Side-chain choices in a minibinder against a RelE/StbE toxin

The target is a bacterial RelE/StbE family addiction module toxin.

Target sequence: MWEIVYHPEAKQELKALDGAQQKIVLKAITKVAQNPESNVKGGYGKPLGNKGGNNLTGLFKIKLKGSGLRIVYKLEQTDLDNIMKIIVISVRQDNEVYEIAAKRESR

Starting minibinder sequence: QPEFIITVNVRDAKTGKPIILTPSTNEESIKETAEVIKNNKFSKENALKILTALMLIAAELQSRAEREIAKLAISTMKLLVERNPQLLDD

Backbone model:
């Protein structure tokens, strides 16, 4: 299982969810963290690319059916650690989520 | 000092005695939680409550740059999943 790390704003989004939504999100993150690499490589990751004028290359999406929740994450590898960094946790529509993710990653 | 206090009411199946699980950002509390997980099995519902607590604790510890204790919370989640794989079922 990869180490799970949160962007500061994604942590705030997680804390703002109700308890039922938190369980759904954290269960999904934990499942994907077992193998978060691209589904092209046999992982759970659904890669993003260019979406609506945003460059989201290197980012991945988890869409939670029934809850309307979306999670965007990226992978960071160091010599010591495999990190799944959570960038966005949101109930918003895809276009808004993609804009938020692009802004957080542009720094 | 813990920012999260989550009480999970669990009972030993053989004795019926309550096991109260109150994980926190304290390293010793996380170690005690790991021992409870090691020695017990949980329902899907209770395992999800424990997972939620540990994930919130890990997120908080990571934001405080307490990375080694955050890794302890993550490894405790790994143990929980290994002993209670049904928590990941749909």
């Amino acid at each position: 299982m990869w180490e799970i790390v949160y962007h500061p704003e994604a942590k705030q989004e997680l804390k703002a969810l109700d308890g039922a939504q938190q369980k759904i999100v954290l269960k999904a993150i934990t499942k994907v963290a077992q193998n978060p690499e691209s589904n092209v490589k046999g992982g759970y990751g659904k890669p993003l690319g260019n979406k609506g004028g945003n460059n989201l290359t290197g980012l991945f999406k988890i869409k939670l059916k029934g809850s309307g929740l979306r999670i965007v994450y990226k992978l960071e590898q160091t010599d010591l650690d495999n990190i799944m960094k959570i960038i966005v946790i949101s109930v918003r529509q895809d276009n808004e989520v993609y804009e938020i993710a692009a802004k957080r990653e542009s720094r | 000092q813990p920012e999260f206090i989550i009480t999970v009411n669990v009972r030993d199946a053989k004795t019926g005695k309550p096991i109260i699980l109150t994980p926190s950002t304290n390293e010793e509390s996380i170690k005690e939680t790991a021992e409870v997980i090691k020695n017990n099995k949980f329902s899907k519902e209770n395992a999800l409550k424990i997972l939620t607590a540990l994930m919130l604790i890990a997120a908080e510890l990571q934001s405080r740059a307490e990375r080694e204790i955050a890794k302890l919370a993550i490894s405790t989640m790994k143990l929980l999943v290994e002993r209670n794989p049904q928590l990941l079922d749909d």

All structures and outcomes described here are computed predictions rather than measurements, and real binding may differ.

The first mutant carries S63E, in the binder's second helix, where Ser63 lies against the target's Lys11 and hydrogen-bonds to it. It comes out ahead of the starting design in the prediction and becomes the current lead. Glu63 still rests against Lys11 and now forms a salt bridge with it, while the binder's Ile74 picks up contact with the target's Glu3. A negative carboxylate probably suits the positive lysine better than a neutral hydroxyl does.

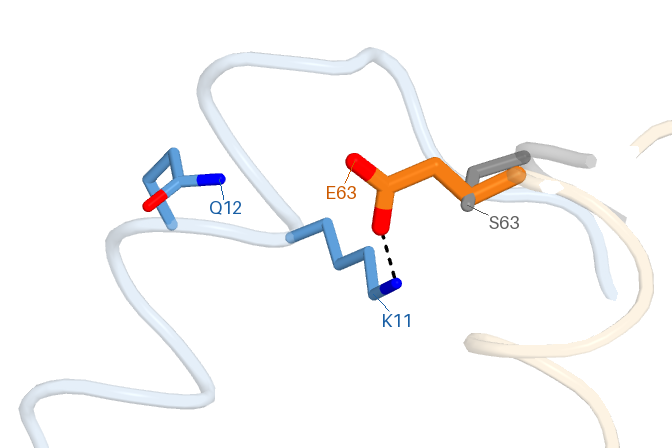
S63E beside target Lys11 and Gln12, with the old side chain in gray, the new one in orange and target residues in blue. The close-ups each come from a single predicted structure, whose polar contacts are dashed; only those that persist from model to model count as bonds in the text.

Next is L56V, on the same helix, where Leu56 packs against the target's Leu14 and Leu26. In the prediction this mutant comes out far behind the current lead. It has no reliable placement on the target, so its contacts cannot be read. Valine is shorter and less comfortable in a helix, and it may fail to reach the target's leucines.

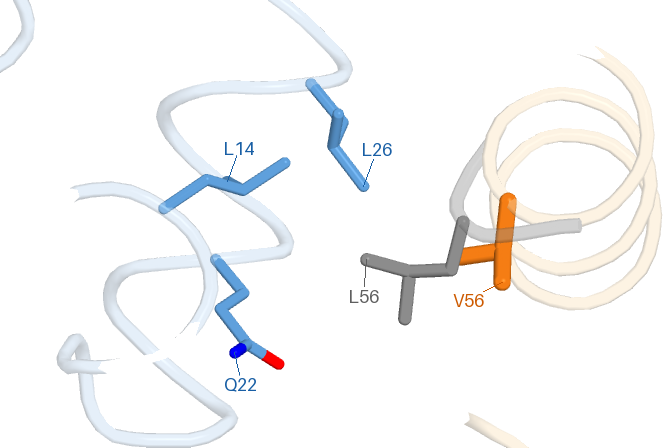
L56V with target Leu14, Gln22 and Leu26.

L88H changes a loop residue near the binder's C-terminus that rests on the target's Thr30 and Lys31. The mutant comes out far behind, with no dependable bound structure predicted. Threonine's methyl group and lysine's carbon chain offer a nonpolar surface, which likely suits leucine better than a polar ring.

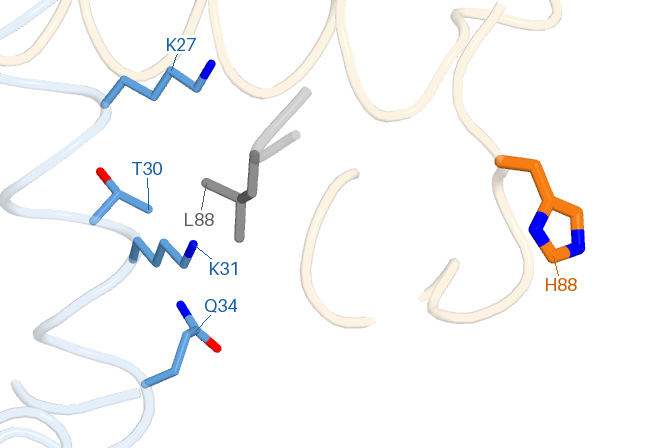
L88H, overlaid on the earlier design's pose, with target Lys27, Thr30, Lys31 and Gln34.

I20T, K41N and I74L arrive together. The binder's Ile20, in the second strand, and Lys41, in a loop, make no lasting contact with the target, while Ile74, in the third helix, touches the target's Glu3. The combination comes out far ahead in the prediction, and all three mutations join S63E in the current lead.

Thr20 and Asn41 still have no steady partner, but Leu74 reaches the target's Met1 as well as Glu3. The binder's Leu88 gains contact with target Gln34, while its Thr52 leaves target Lys23 and Leu26, and its Glu63 keeps only the salt bridge to target Lys11. A better fit of leucine at the target's N-terminus is plausible, but the credit cannot be divided among the mutations.

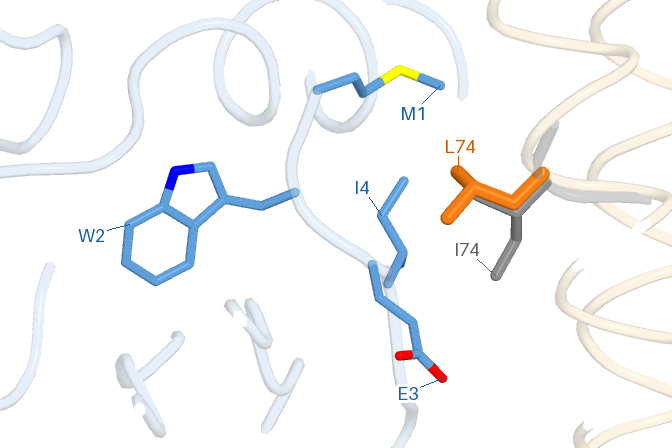
I74L with target Met1, Trp2, Glu3 and Ile4.

Another mutant combines E60K, R67K and V81Q. Glu60, in the second helix, forms a salt bridge with the target's Lys11. In the third helix, Arg67 pairs with the target's Glu3 and Asp81, and Val81 grazes its Thr30 and Gln34. This set comes out far behind in the prediction, and no clear docking emerges. Placing a positive charge beside target Lys11 is an obvious suspect, though losing arginine's broad charged group or making position 81 polar could also matter.

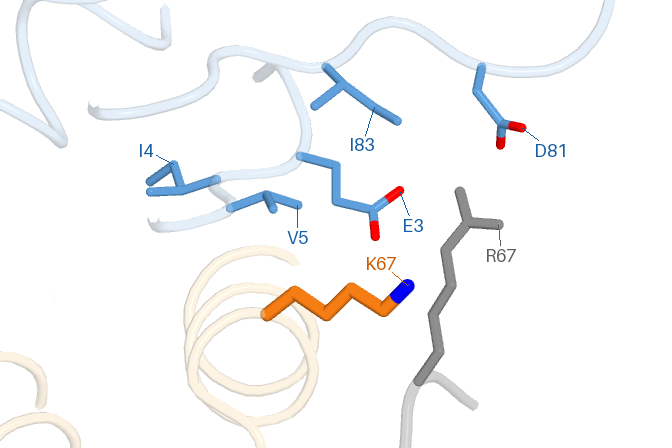
R67K, overlaid on the earlier design's pose, with target Glu3, Ile4, Val5, Asp81 and Ile83.

L56H returns to the binder leucine that lies on the target's Leu14 and Leu26. The prediction puts it far behind the current lead. His56 touches the same leucines and adds a hydrogen bond to target Gln22. Nearby contacts shift, however, and the binder's Gln62 loses its hydrogen bond to the backbone of target Tyr6. A new hydrogen bond apparently does not repay the cost of setting a polar ring on a hydrophobic patch.

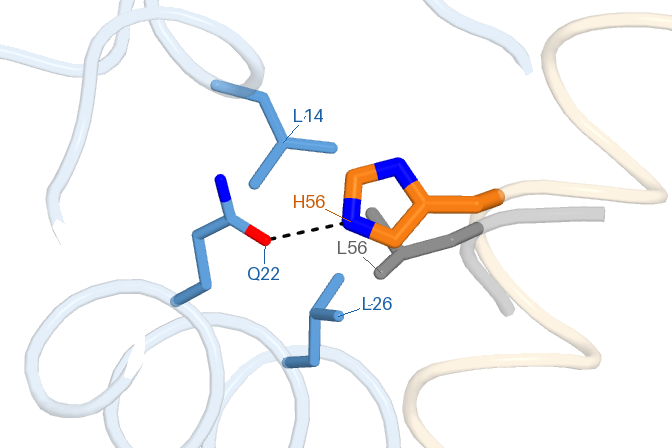
L56H with target Leu14, Gln22 and Leu26.

With E63V, valine replaces the glutamate that pairs with the target's Lys11. This mutant comes out far behind in the prediction. Val63 lies against the lysine but cannot form a salt bridge. Serine also touched that lysine and fared worse than glutamate, which suggests that complementary charge is what this position contributes.

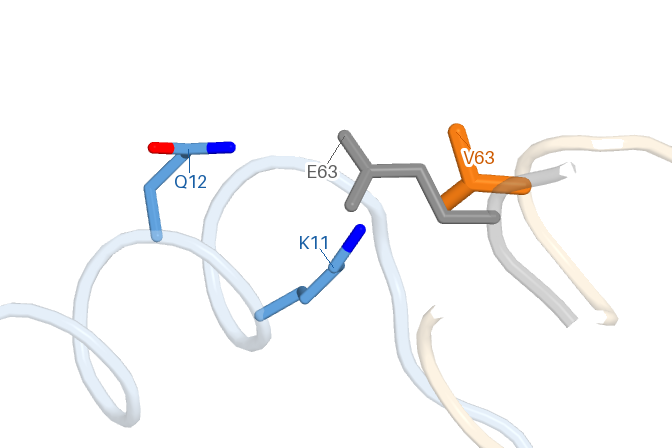
E63V with target Lys11 and Gln12.

Q62R alters the neighboring residue, Gln62, which touches the target's Val5 and hydrogen-bonds to the backbone of its Tyr6. The predicted result falls far behind the current lead. Arg62 keeps the Val5 contact and gains a salt bridge with target Glu3, but the backbone hydrogen bond disappears, as does the contact between binder Ala59 and target Lys11. Glutamine's amide probably matches the target strand in a way that an extra charge pair cannot replace.

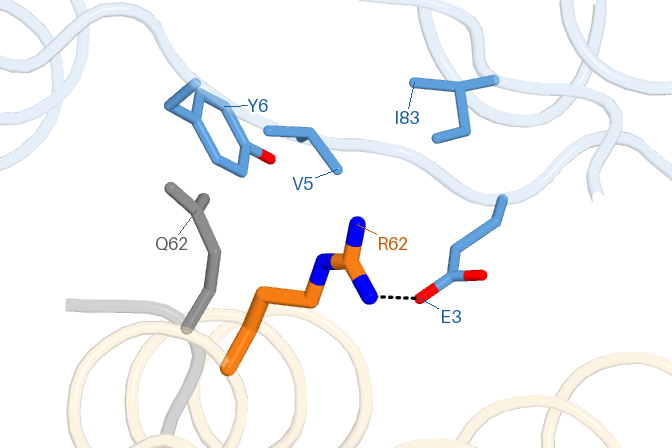
Q62R with target Glu3, Val5, Tyr6 and Ile83.

M55Y puts tyrosine in the second helix, where Met55 nestles against the target's Leu26 and Ile29. It comes out far behind, and the prediction gives no trustworthy arrangement of the two proteins. Methionine can bend to fit a hydrophobic surface, whereas a wide, rigid ring with a hydroxyl tip may find no room.

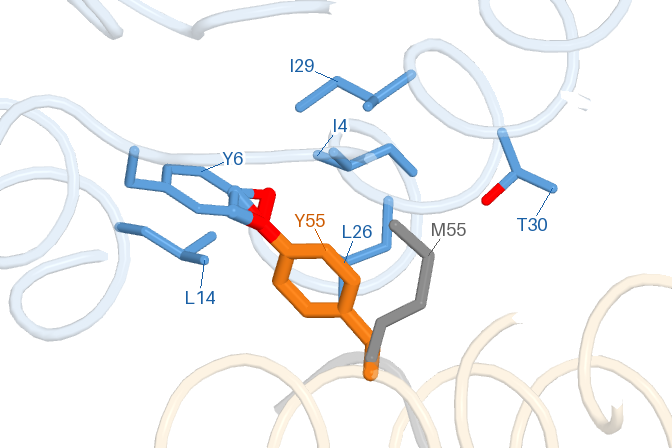
M55Y with target Ile4, Tyr6, Leu14, Leu26, Ile29 and Thr30.

In L74K, lysine replaces the leucine covering the target's Met1 and Glu3. The mutant comes out far behind in the prediction. One might expect a salt bridge with Glu3, but the complex is too uncertain to show one. Perhaps the charge is poorly accommodated beside target Met1, or among the binder's own Lys71 and Lys78.

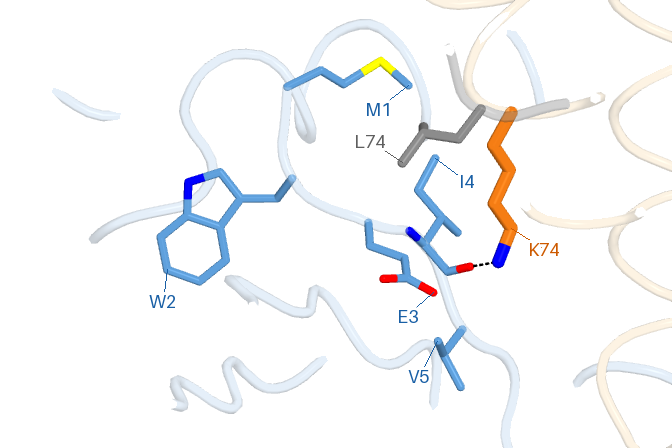
L74K with target Met1, Trp2, Glu3, Ile4 and Val5.

L56Y, E63D and K71I are tested as a group. Leu56 sits on the target's Leu14 and Leu26, and Glu63 pairs with its Lys11. Lys71, in the third helix, touches target Glu3 and forms a salt bridge with target Asp81. Together they come out far behind, without a convincing predicted complex. Tyrosine may crowd the leucine patch, aspartate has less reach than glutamate, and isoleucine removes a charge. Any of these could be responsible.

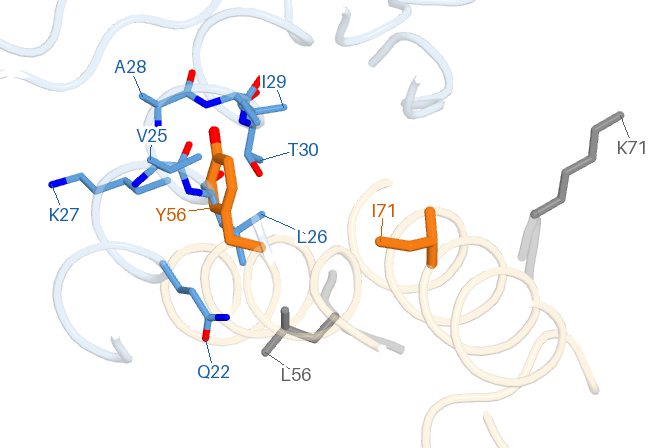
L56Y and K71I, overlaid on the earlier design's pose, with target Gln22 and Val25 through Thr30.

V81L slightly enlarges a third-helix residue that only brushes the target's Thr30 and Gln34. In the prediction it comes out far behind the current lead and finds no settled position on the target. Valine's faint contacts do not explain so large an effect, though leucine might disturb the binder's own packing.

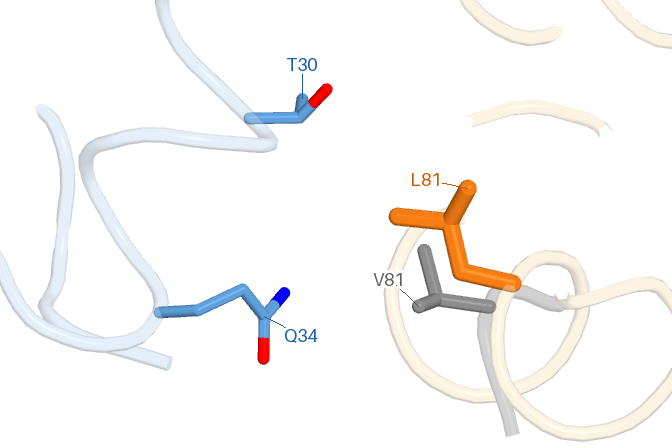
V81L with target Thr30 and Gln34.

L51G removes a second-helix side chain that leans on the target's Thr30. This mutant lands far behind in the prediction, with its placement unresolved. Glycine both gives up nonpolar contact and tends to loosen a helix, so the cost may extend to neighboring interface residues.

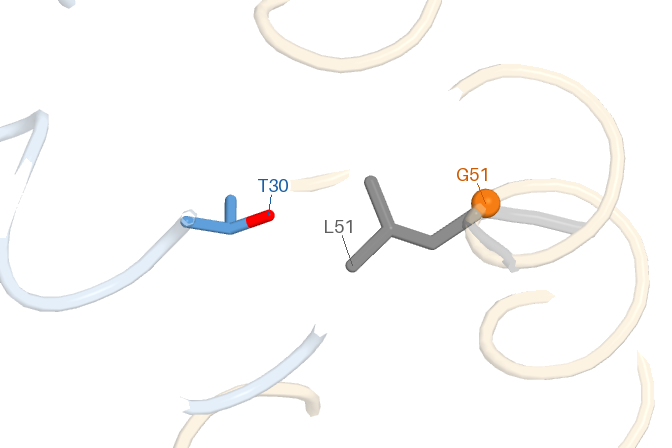
L51G with target Thr30.

The next mutant carries L48E, L74H and D89M. Leu48, in the second helix, lies along the target's Lys23 and Lys27, and Leu74 covers its Met1 and Glu3. Asp89, in the terminal loop, makes a backbone hydrogen bond with target Lys27. The prediction has this mutant about level with the current lead, so its mutations are not kept.

Glu48 forms a salt bridge with target Lys27, and His74 retains leucine's partners while hydrogen-bonding to the backbone of target Met1. Met89 only skims Lys27, and the binder's Leu88 loses contact with target Thr30. Gains and losses may cancel, or each may be small. At least in this company, position 74 tolerates a polar, largely uncharged ring.

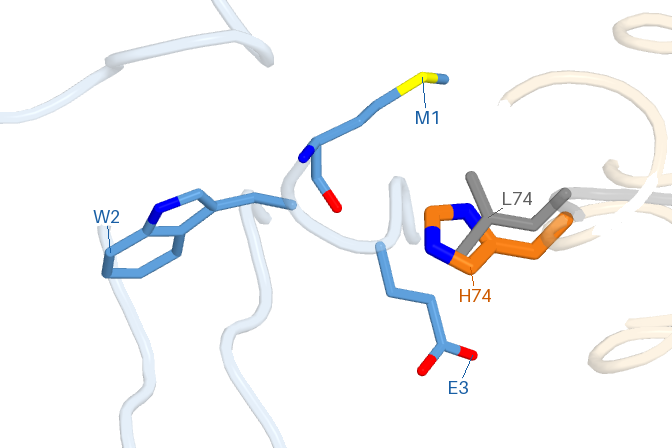
L74H with target Met1, Trp2 and Glu3.

A59Q lengthens a small second-helix residue that sits against the target's Tyr6 and Lys11. It comes out far behind in the prediction. Gln59 touches the same residues, but the binder loses the salt bridge from Glu60 to target Lys11 and the hydrogen bond from Gln62 to the backbone of target Tyr6. Alanine's small size probably lets the helix approach closely enough for its neighbors to make those bonds.

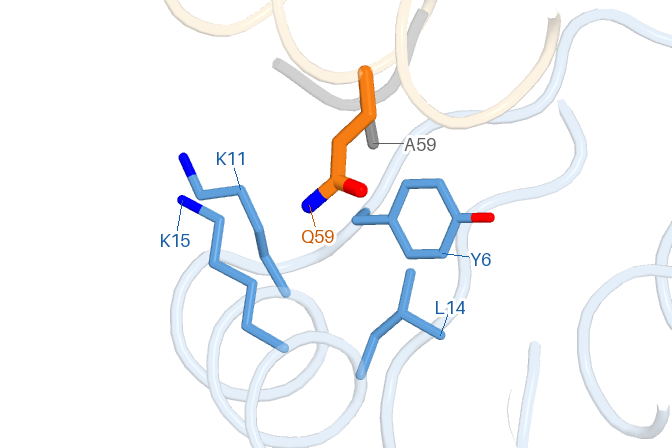
A59Q with target Tyr6, Lys11, Leu14 and Lys15.

L87V shortens a residue in the terminal loop that scarcely reaches the target's Lys27. This mutant comes out ahead in the prediction and becomes the current lead. Val87 is just as peripheral, and the changes appear elsewhere. The binder's Leu51 gains contact with target Leu26, and its Thr52 with target Lys23. Its Met55 trades target Ile29 for Ile4, and its Lys71 loses the salt bridge to target Asp81. The local contact does not explain the gain, which may reflect a subtle resettling of the helices.

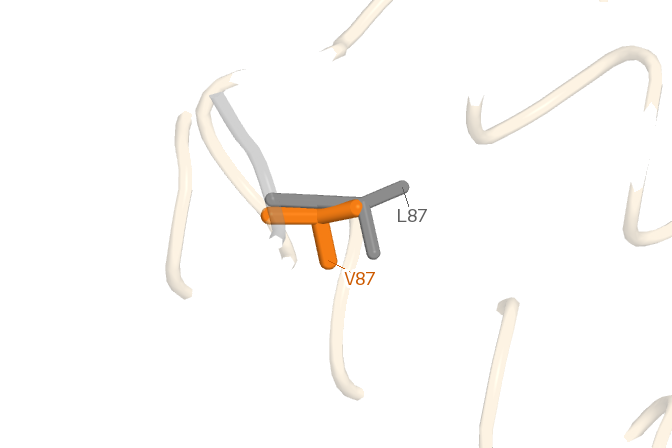
L87V, with no target residue near enough to be drawn.

M55V shortens the methionine that now spans the target's Ile4 and Leu26. Against the current lead, it comes out far behind in the prediction. Val55 reaches only Leu26, while the binder's Leu51 loses target Leu26 and its Leu56 loses target Leu14 and Gln22. Taken with the tyrosine result, this suggests that the site needs both length and flexibility.

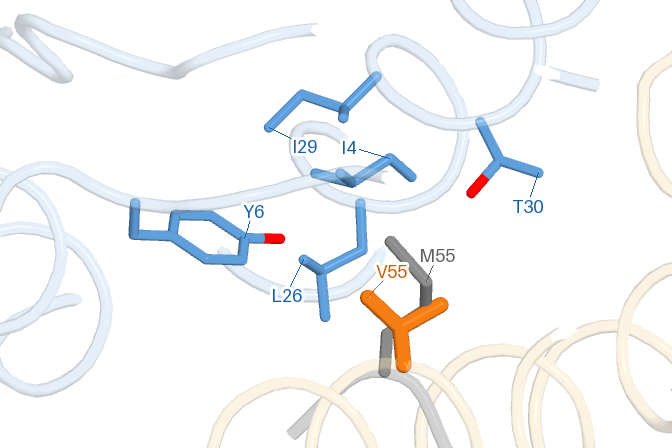
M55V with target Ile4, Tyr6, Leu26, Ile29 and Thr30.

The best design overall carries I20T, K41N, S63E, I74L and L87V. It comes out far ahead of the starting design, with a confidently predicted interface.

Final sequence: QPEFIITVNVRDAKTGKPITLTPSTNEESIKETAEVIKNNNFSKENALKILTALMLIAAELQERAEREIAKLALSTMKLLVERNPQVLDD

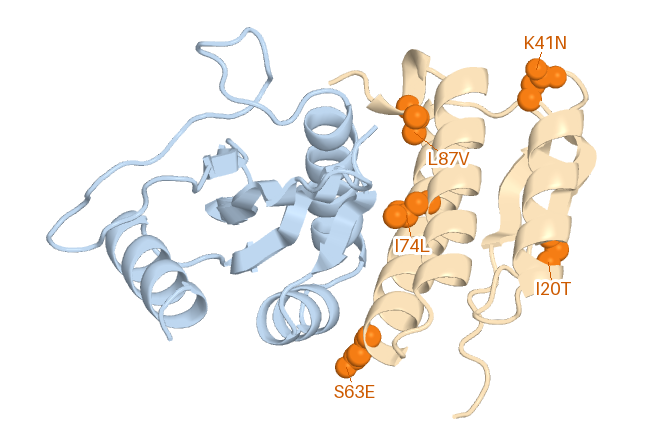
The whole final complex, with the target in pale blue, the binder in pale orange and side chains that differ from the start as orange spheres.

The predictions favor a binder whose second helix lays well-fitted nonpolar side chains on the target's Ile4, Leu14, Leu26 and Thr30. That means leucine at binder positions 51 and 56 and flexible methionine at 55, avoiding shorter side chains or rings. Farther along, they favor a small Ala59, a Gln62 that hydrogen-bonds to the backbone of target Tyr6, and glutamates at 60 and 63 facing target Lys11, with the clearest evidence for charge at 63.

Around this center, the favored binder keeps Arg67 near the target's Glu3 and Asp81, although that arginine is never tested alone. It has an uncharged residue such as leucine at 74 over target Met1 and Glu3, leucine at 88 on target Thr30 and Lys31, and valine rather than leucine at 81 and 87. The predictions argue against lysine at 74, histidine at 88 and added bulk at 59, and against gaining a new polar contact at the expense of the hydrophobic fit or the hydrogen bond to the target's strand.